The starting design is a nanobody modelled against a BrnT family toxin, lying across the toxin's strands and reaching the loops and helices beside them. Every structure and every change in binding described here is predicted, not measured.

Target sequence: MVYTKNKSFSFEWDNLKSEKNLKKHGVSFELAMTVFDDPWAWITTDEKHSTVTEVREWIVGLSDNGVLVVVFTKRLHGKVYRIISARAASRRERRIYEDFKKLSF

Starting design: QLQLVESGGGLVQAGGSLRLSCTASGRADNMGWFRQGPGKEREFVALIMLSIGKPYYADSVKGRFTISRDNAKNTLYLQMNSLKSEDTAVYYCAAYYFDTSLDDMYAYWGKGTRVTVSS

Backbone model:
């Protein structure tokens, strides 16, 4: 398990899952955590894949390398964010991200 | 349909303070404040990601304005301190909701509350 702290909360992940995710999607979990600094990111609950004991959420936002979709869950009362998966946003998902900005103006 | 009701606008002297409120009728993923001054386009003021509570501010208001929320009352606040005449505007609450069934993002806006800062 690998930990990286950032400001008032930290990140964690399973190292084997991180390696598999990089091989499958070309996205490191180190890159994935950078979307949490995007002011125009949005977060929603993944009700389909959540359980009563583990609420999974999506964050869609701009990373240091493109718009990503990152699945995570909150641990320790929001002090730790566990990254579960990450991938590049699809063309449709990028459009929704850009439309979020347009709906604001 | 998500409904937003703003309050707290008014006339205030430069250097003074005001607190705006926005009560939402339902769940949102992000909420924020925007404003439109006389003869100007709508501009961003502040935004908060509700899930993680992380606030973001326009440069023109950093250090003077604070966005916050009361989850029990489902209410968003904007504390405005050290007000300037340039802050005169109609202030709008915005809420954003990602509809997973339609795979699309929706924005909802309040009717606005007027803030006038006199010199």
């Amino acid at each position: 398990m690998v930990y990286t702290k950032n400001k008032s909360f930290s990140f964690e992940w399973d190292n084997l899952k991180s390696e598999k995710n990089l091989k499958k999607h070309g996205v490191s979990f180190e890159l994935a955590m950078t979307v949490f600094d995007d002011p125009w990111a949005w977060i929603t609950t993944d009700e389909k894949h959540s359980t009563v004991t583990e609420v999974r959420e999506w964050i869609v936002g701009l990373s240091d390398n493109g718009v990503l979709v990152v699945v995570f869950t909150k641990r320790l009362h929001g002090k730790v964010y566990r990254i579960i998966s990450a991938r590049a946003a699809s063309r449709r998902e990028r459009r929704i991200y850009e439309d979020f900005k347009k709906l604001s103006f | 349909q998500l409904q937003l009701v703003e309050s707290g606008g008014g006339l205030v002297q430069a250097g003074g303070s005001l607190r705006l409120s926005c009560t939402a009728s339902g769940r949102a993923d992000n909420m924020g404040w925007f404003r439109q001054g006389p003869g100007k386009e709508r501009e961003f003021v502040a935004l908060i990601m509700l899930s993680i509570g992380k606030p973001y501010y326009a440069d023109s208001v950093k250090g003077r304005f604070t966005i916050s929320r009361d989850n029990a009352k489902n209410t968003l606040y904007l504390q405005m301190n050290s007000l300037k005449s340039e802050d005169t505007a109609v202030y709008y609450c915005a809420a954003y909701y990602f509809d997973t069934s339609l795979d699309d993002m929706y924005a909802y806006w309040g009717k606005g509350t007027r803030v006038t800062v006199s010199s």

Residues are numbered sequentially along each chain, not by an antibody scheme. The binder's D29, M49, S51 and I52 gather around target I43, and S51 also hydrogen-bonds to target E57 and K74. Binder F98 and M105 rest against target W42, binder Y96 meets target F100, and binder D103 forms a salt bridge with target R92. Each variant is built on the running best, initially this design, and its edits carry forward only if it ranks higher.

Is I52V likely to hurt the interaction? Yes, predicted binding weakens. Binder I52 sits against target I43 and Y81, and valine, one carbon smaller, may fill that space less well. The variant cannot be placed reliably, so its contacts are unknown.

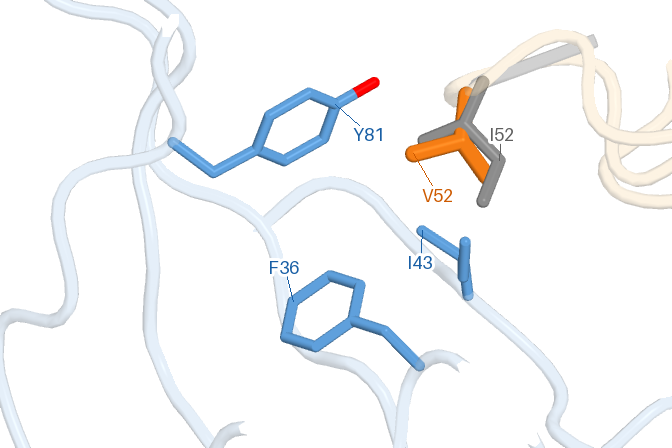
I52V beside target F36, I43 and Y81, with the old side chain gray, the new one orange and target residues blue. In every panel, a dashed line is a polar contact in that particular model; a bond that most other predictions lack is treated as absent in the text.

Would S51D with D103E loosen the binder's grip? Yes, it is expected to. Aspartate puts a negative charge where binder S51 bonds to the acidic target E57, while glutamate lengthens the partner of target R92. Repulsion is plausible, but no dependable structure emerges and neither edit is isolated.

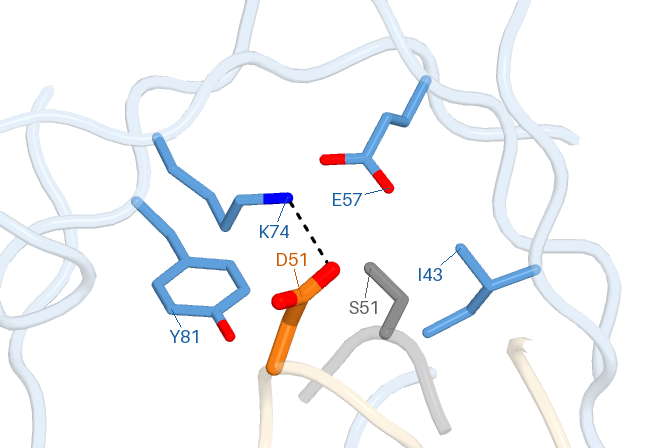
S51D with target I43, E57, K74 and Y81.

Would dropping M49W with S51Y mean missing a better binder? No, computed binding declines. Both original side chains touch target I43, and two large rings may crowd that area. The model leaves the new arrangement uncertain.

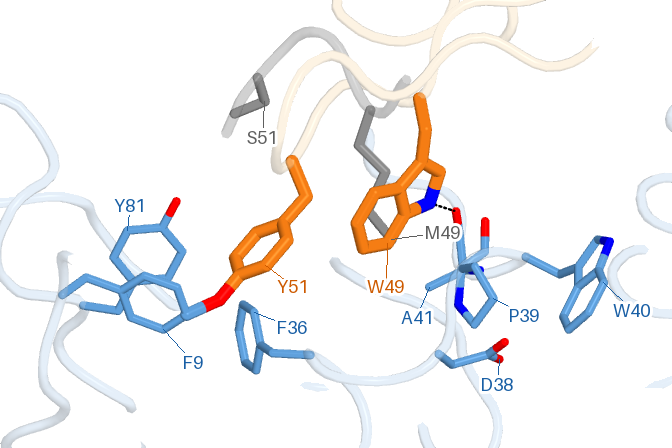
M49W and S51Y with target residues including F36, P39, W40 and A41.

Is it true that N30Q with D103Q binds more poorly than the running best? No, it is predicted to bind more strongly, and both edits carry forward. Binder Q30 trades a hydrogen bond to the backbone of target A41 for one to that of I43, and leans on target W42 instead of F100, perhaps through its longer reach. Binder Q103 gives up the salt bridge but keeps its backbone bond to target R92. Either edit could supply the gain.

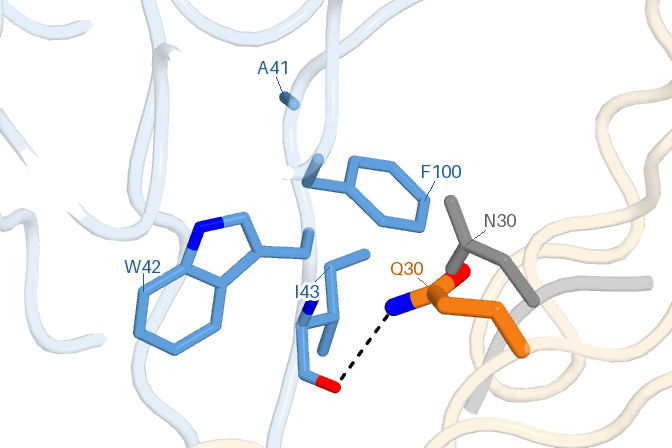
N30Q with target A41, W42, I43 and F100.

What happens to binding with A107V? It gets weaker in the prediction. Neither alanine in the running best nor valine makes lasting contact with the target. Elsewhere, binder L47 leaves target W40 while other contacts form, which does not clearly explain the decline.

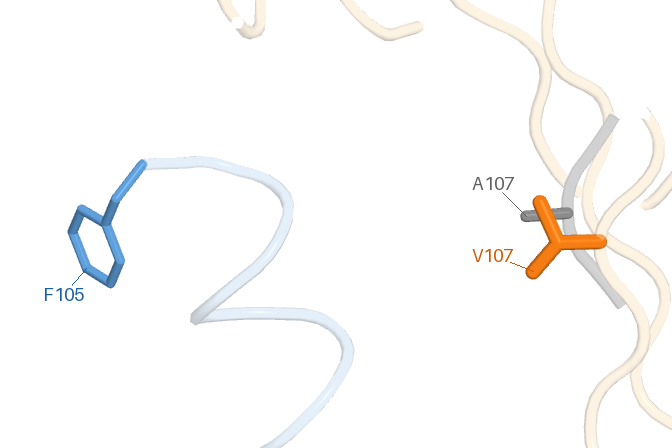
A107V with target F105.

Does D104T give a stronger binder, a weaker one or no change? A stronger one, as computed, and the edit is kept. Both side chains only graze target R92 and I96, while binder Q103 gains contact with target E93 and binder L47 loses target W40. Removing a negative charge near target E93 may help, though the contacts leave this open.

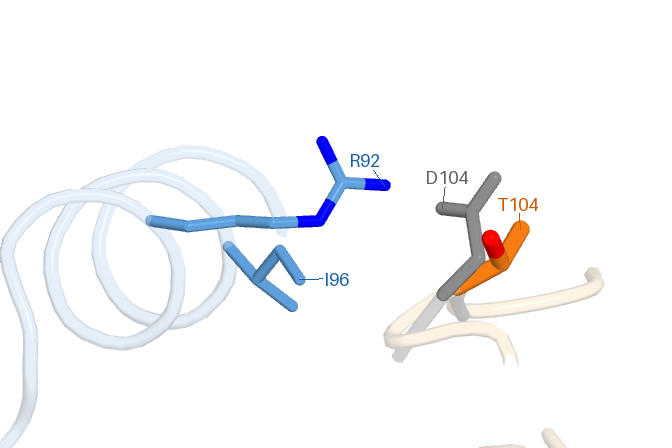
D104T with target R92 and I96.

Are R27Y and D29M together likely to harm the interaction? Yes, the modelled interaction suffers. Tyrosine cannot replace the salt bridge from binder R27 to target E47. Methionine loses the hydrogen bond from binder D29 to target T44 and lies against target W42 instead. The binder shifts, suggesting that these polar contacts help position it.

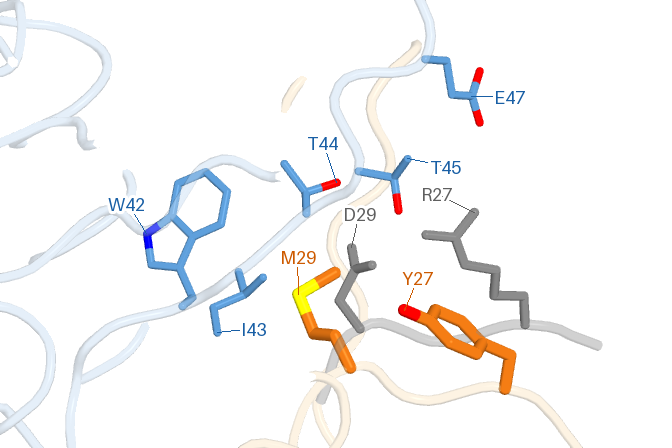
D29M and R27Y with target W42, I43, T44, T45 and E47.

Would Y96A hurt the binder's hold on the target? Yes, the predicted hold is weaker. Alanine still touches target F100, but a methyl group presumably covers less of it than a ring does. Binder Q103 also loses its packing against target E93, and new contacts with target W40 and L103 apparently do not compensate.

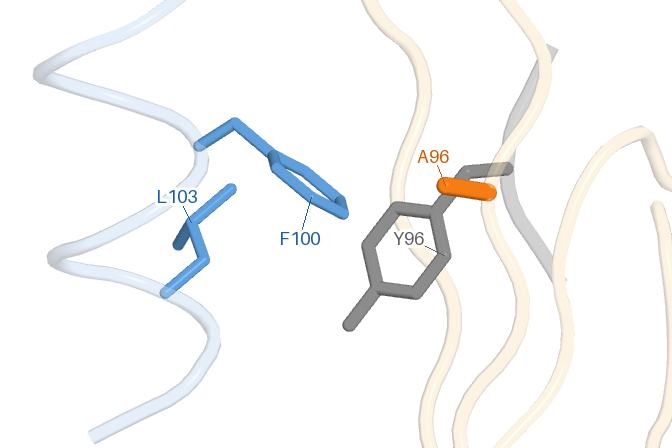
Y96A with target F100 and L103.

Would setting aside S51F with Y96F overlook a better binder? No, expected binding falls sharply. Binder F51 touches target I43, E57 and K74 but makes none of serine's hydrogen bonds. Binder F96 keeps target F100 and adds L103. The lost bonds seem the likelier cause, though the edits are not separated.

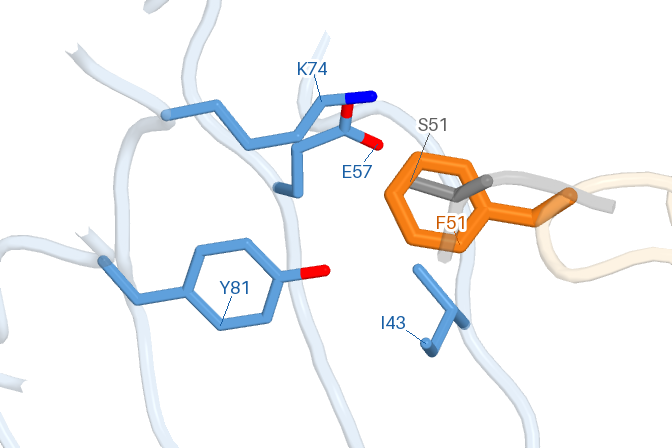
S51F with target I43, E57, K74 and Y81.

Does R27Y with L102F bind more poorly than the running best? Yes, according to the prediction. Binder Y27 only brushes target T45, and the salt bridge to target E47 is gone. Binder F102 gains a backbone hydrogen bond to target R92. Both variants containing R27Y decline, which suggests, without proving, that the bridge matters.

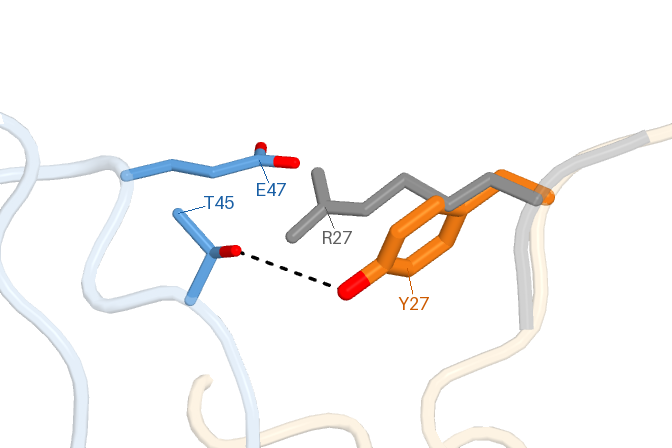
R27Y with target T45 and E47.

How does binding respond to T100R with Q103L? It is computed to be far weaker. Binder R100 keeps contact with target W58 and gains a salt bridge to target D46, but the new leucine loses the backbone bond to target R92 and the contact with E93. Binder R27, D29 and Q30 also lose their links to target E47, T44 and I43, respectively. A new salt bridge need not offset disruption elsewhere.

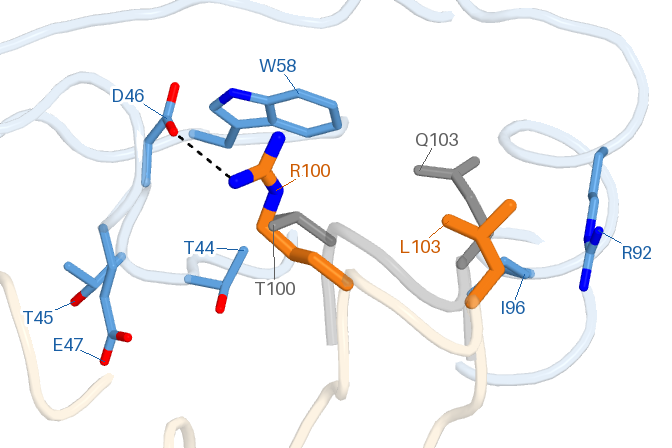
T100R and Q103L with target residues including D46, W58, R92 and I96.

Where does S51M belong: stronger, weaker or unchanged? Much weaker, by prediction. Methionine keeps the backbone bond to target K74 but loses serine's side-chain bonds to E57 and K74. It reaches target T44 and T45, and the binder moves. This single edit suggests that the site suits a small hydroxyl-bearing residue.

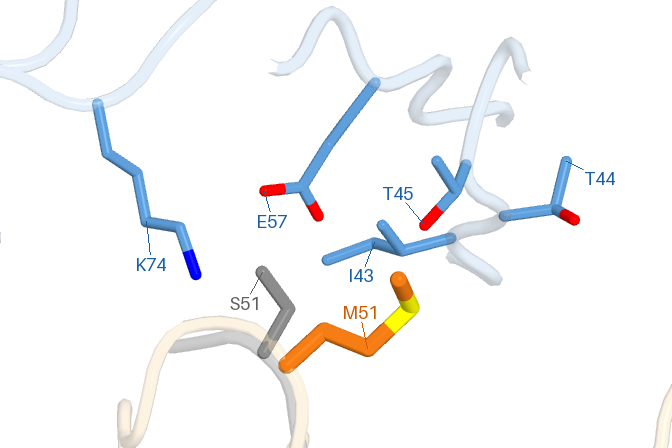
S51M with target I43, T44, T45, E57 and K74.

Is L47E likely to damage the interaction? Yes, modelled binding drops. In the running best, binder L47 rests on target F100, whereas glutamate only skims target P39, F100 and S104, and the binder is displaced. A charge probably fits poorly against this largely nonpolar surface.

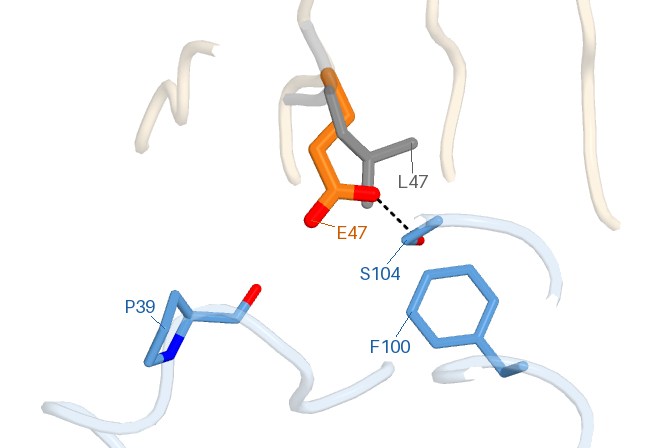
L47E with target P39, F100 and S104.

Would M105I weaken the binder's grip? Yes, that is the prediction. Binder M105 spans target W42 and I96. Isoleucine keeps I96 but exchanges W42 for target F100 and L103, while binder Q30 loses target W42 and I43. The flexible, unbranched methionine may reach the tryptophan more easily.

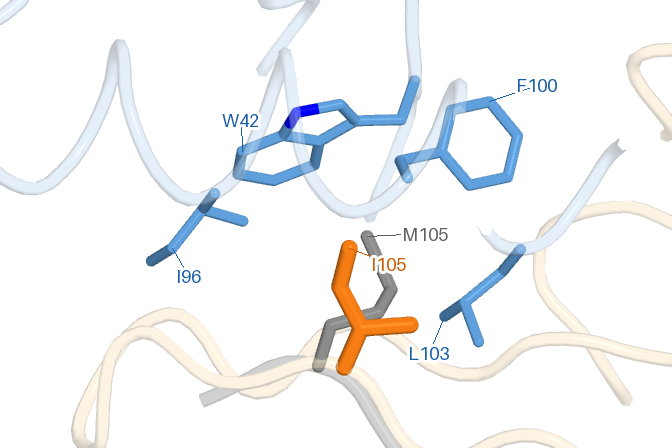
M105I with target W42, I96, F100 and L103.

Would leaving out M49Y mean losing a better binder? No, predicted binding is far poorer. Tyrosine retains contact with target A41 and I43 and adds hydrogen bonds to the backbone of target P39 and A41. However, the binder shifts, and its S51 loses packing against target I43 and a bond to K74. The ring may be too bulky for the original fit.

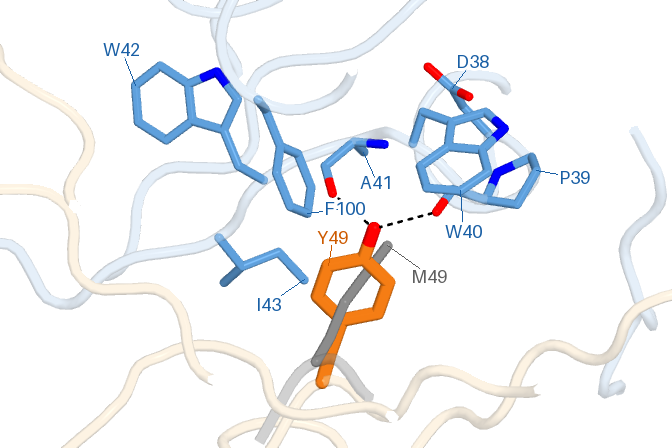
M49Y with target residues including P39, A41 and I43.

Is K54N with L102Y a poorer binder than the running best? Yes, by a wide computed margin. Binder K54 hydrogen-bonds to the backbone of target F36, which the shorter asparagine scarcely reaches. Binder position 102 has only glancing contact with target R92 either way, so the lost bond is the more visible explanation, though it is not isolated.

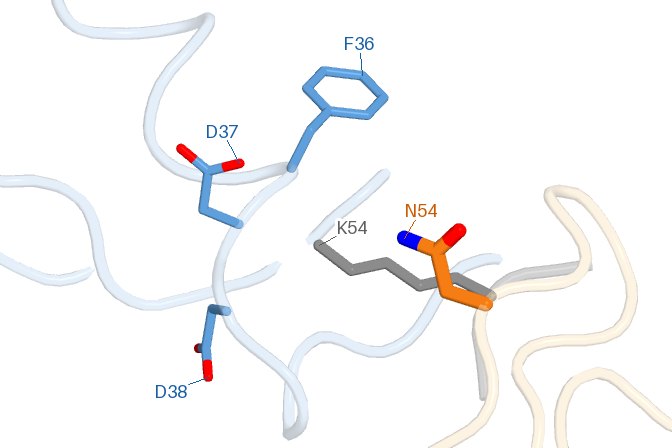
K54N with target F36, D37 and D38.

What does Y56L do to binding? It greatly improves predicted binding and joins the running best. Leucine lies against target P39 and W40, just as tyrosine does. A compact nonpolar side chain may fit these rings better, but the unchanged contacts do not explain so large a gain.

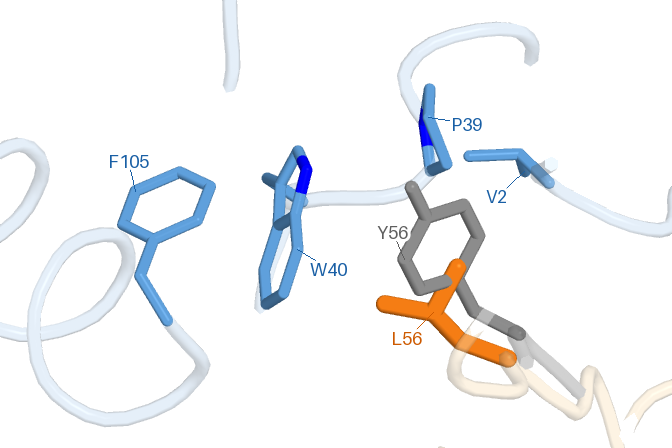
Y56L with target V2, P39, W40 and F105.

Is I52T with Q103N stronger, weaker or about the same? It is expected to be far weaker. Threonine brings polarity where binder I52 meets target I43 and Y81, and asparagine shortens a side chain that now hydrogen-bonds to target E93. Either could hurt, but the modelled complex is too uncertain to show how.

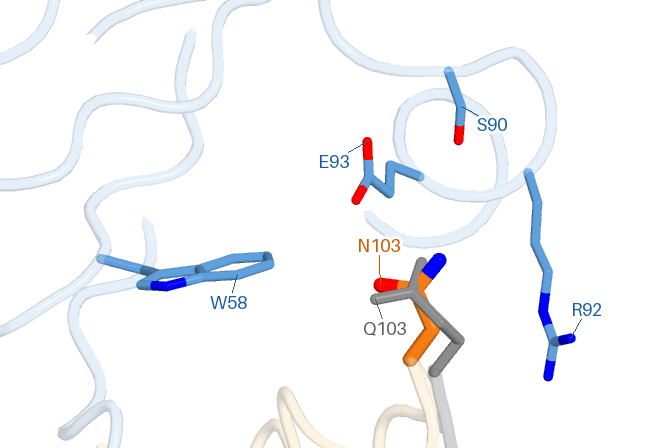
Q103N with target W58, S90, R92 and E93.

The best design overall carries N30Q, Y56L, D103Q and D104T. Its predicted binding ranks far above the start, and its interface is confidently modelled, with binder T104 now hydrogen-bonding to target R92.

Final design: QLQLVESGGGLVQAGGSLRLSCTASGRADQMGWFRQGPGKEREFVALIMLSIGKPLYADSVKGRFTISRDNAKNTLYLQMNSLKSEDTAVYYCAAYYFDTSLQTMYAYWGKGTRVTVSS

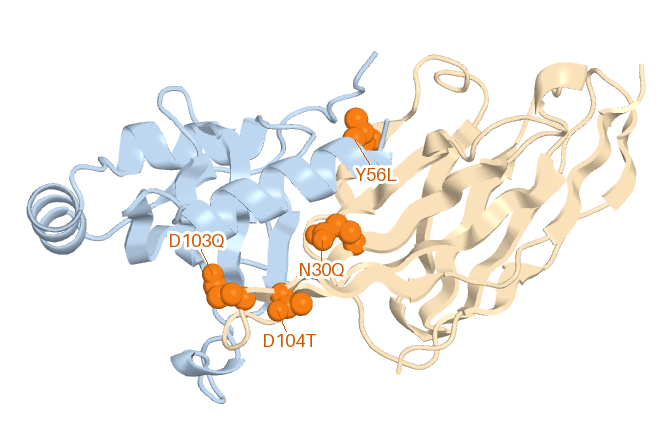
The final complex, with the target pale blue, the binder pale orange and side chains that differ from the start as orange spheres.

Against this target, the predictions favor closely fitted nonpolar side chains. On the binder, that means M49 and I52 around target I43, L56 against target P39 and W40, F98 and M105 over target W42 and I96, and L47 and the ring of Y96 against target F100.

They also favor polar groups of suitable reach: a small S51 for target E57 and K74, a long K54 for the backbone of target F36, D29 and Q30 along target T44 and I43, and neutral Q103 and T104 beside target R92 and E93. Of these, only binder positions 51 and 104 are tested alone. The predictions argue against bulk at binder positions 49 and 51, negative charge at 47, smaller side chains at 52 and 96, and branching at 105 and 107, even when an edit adds new contacts.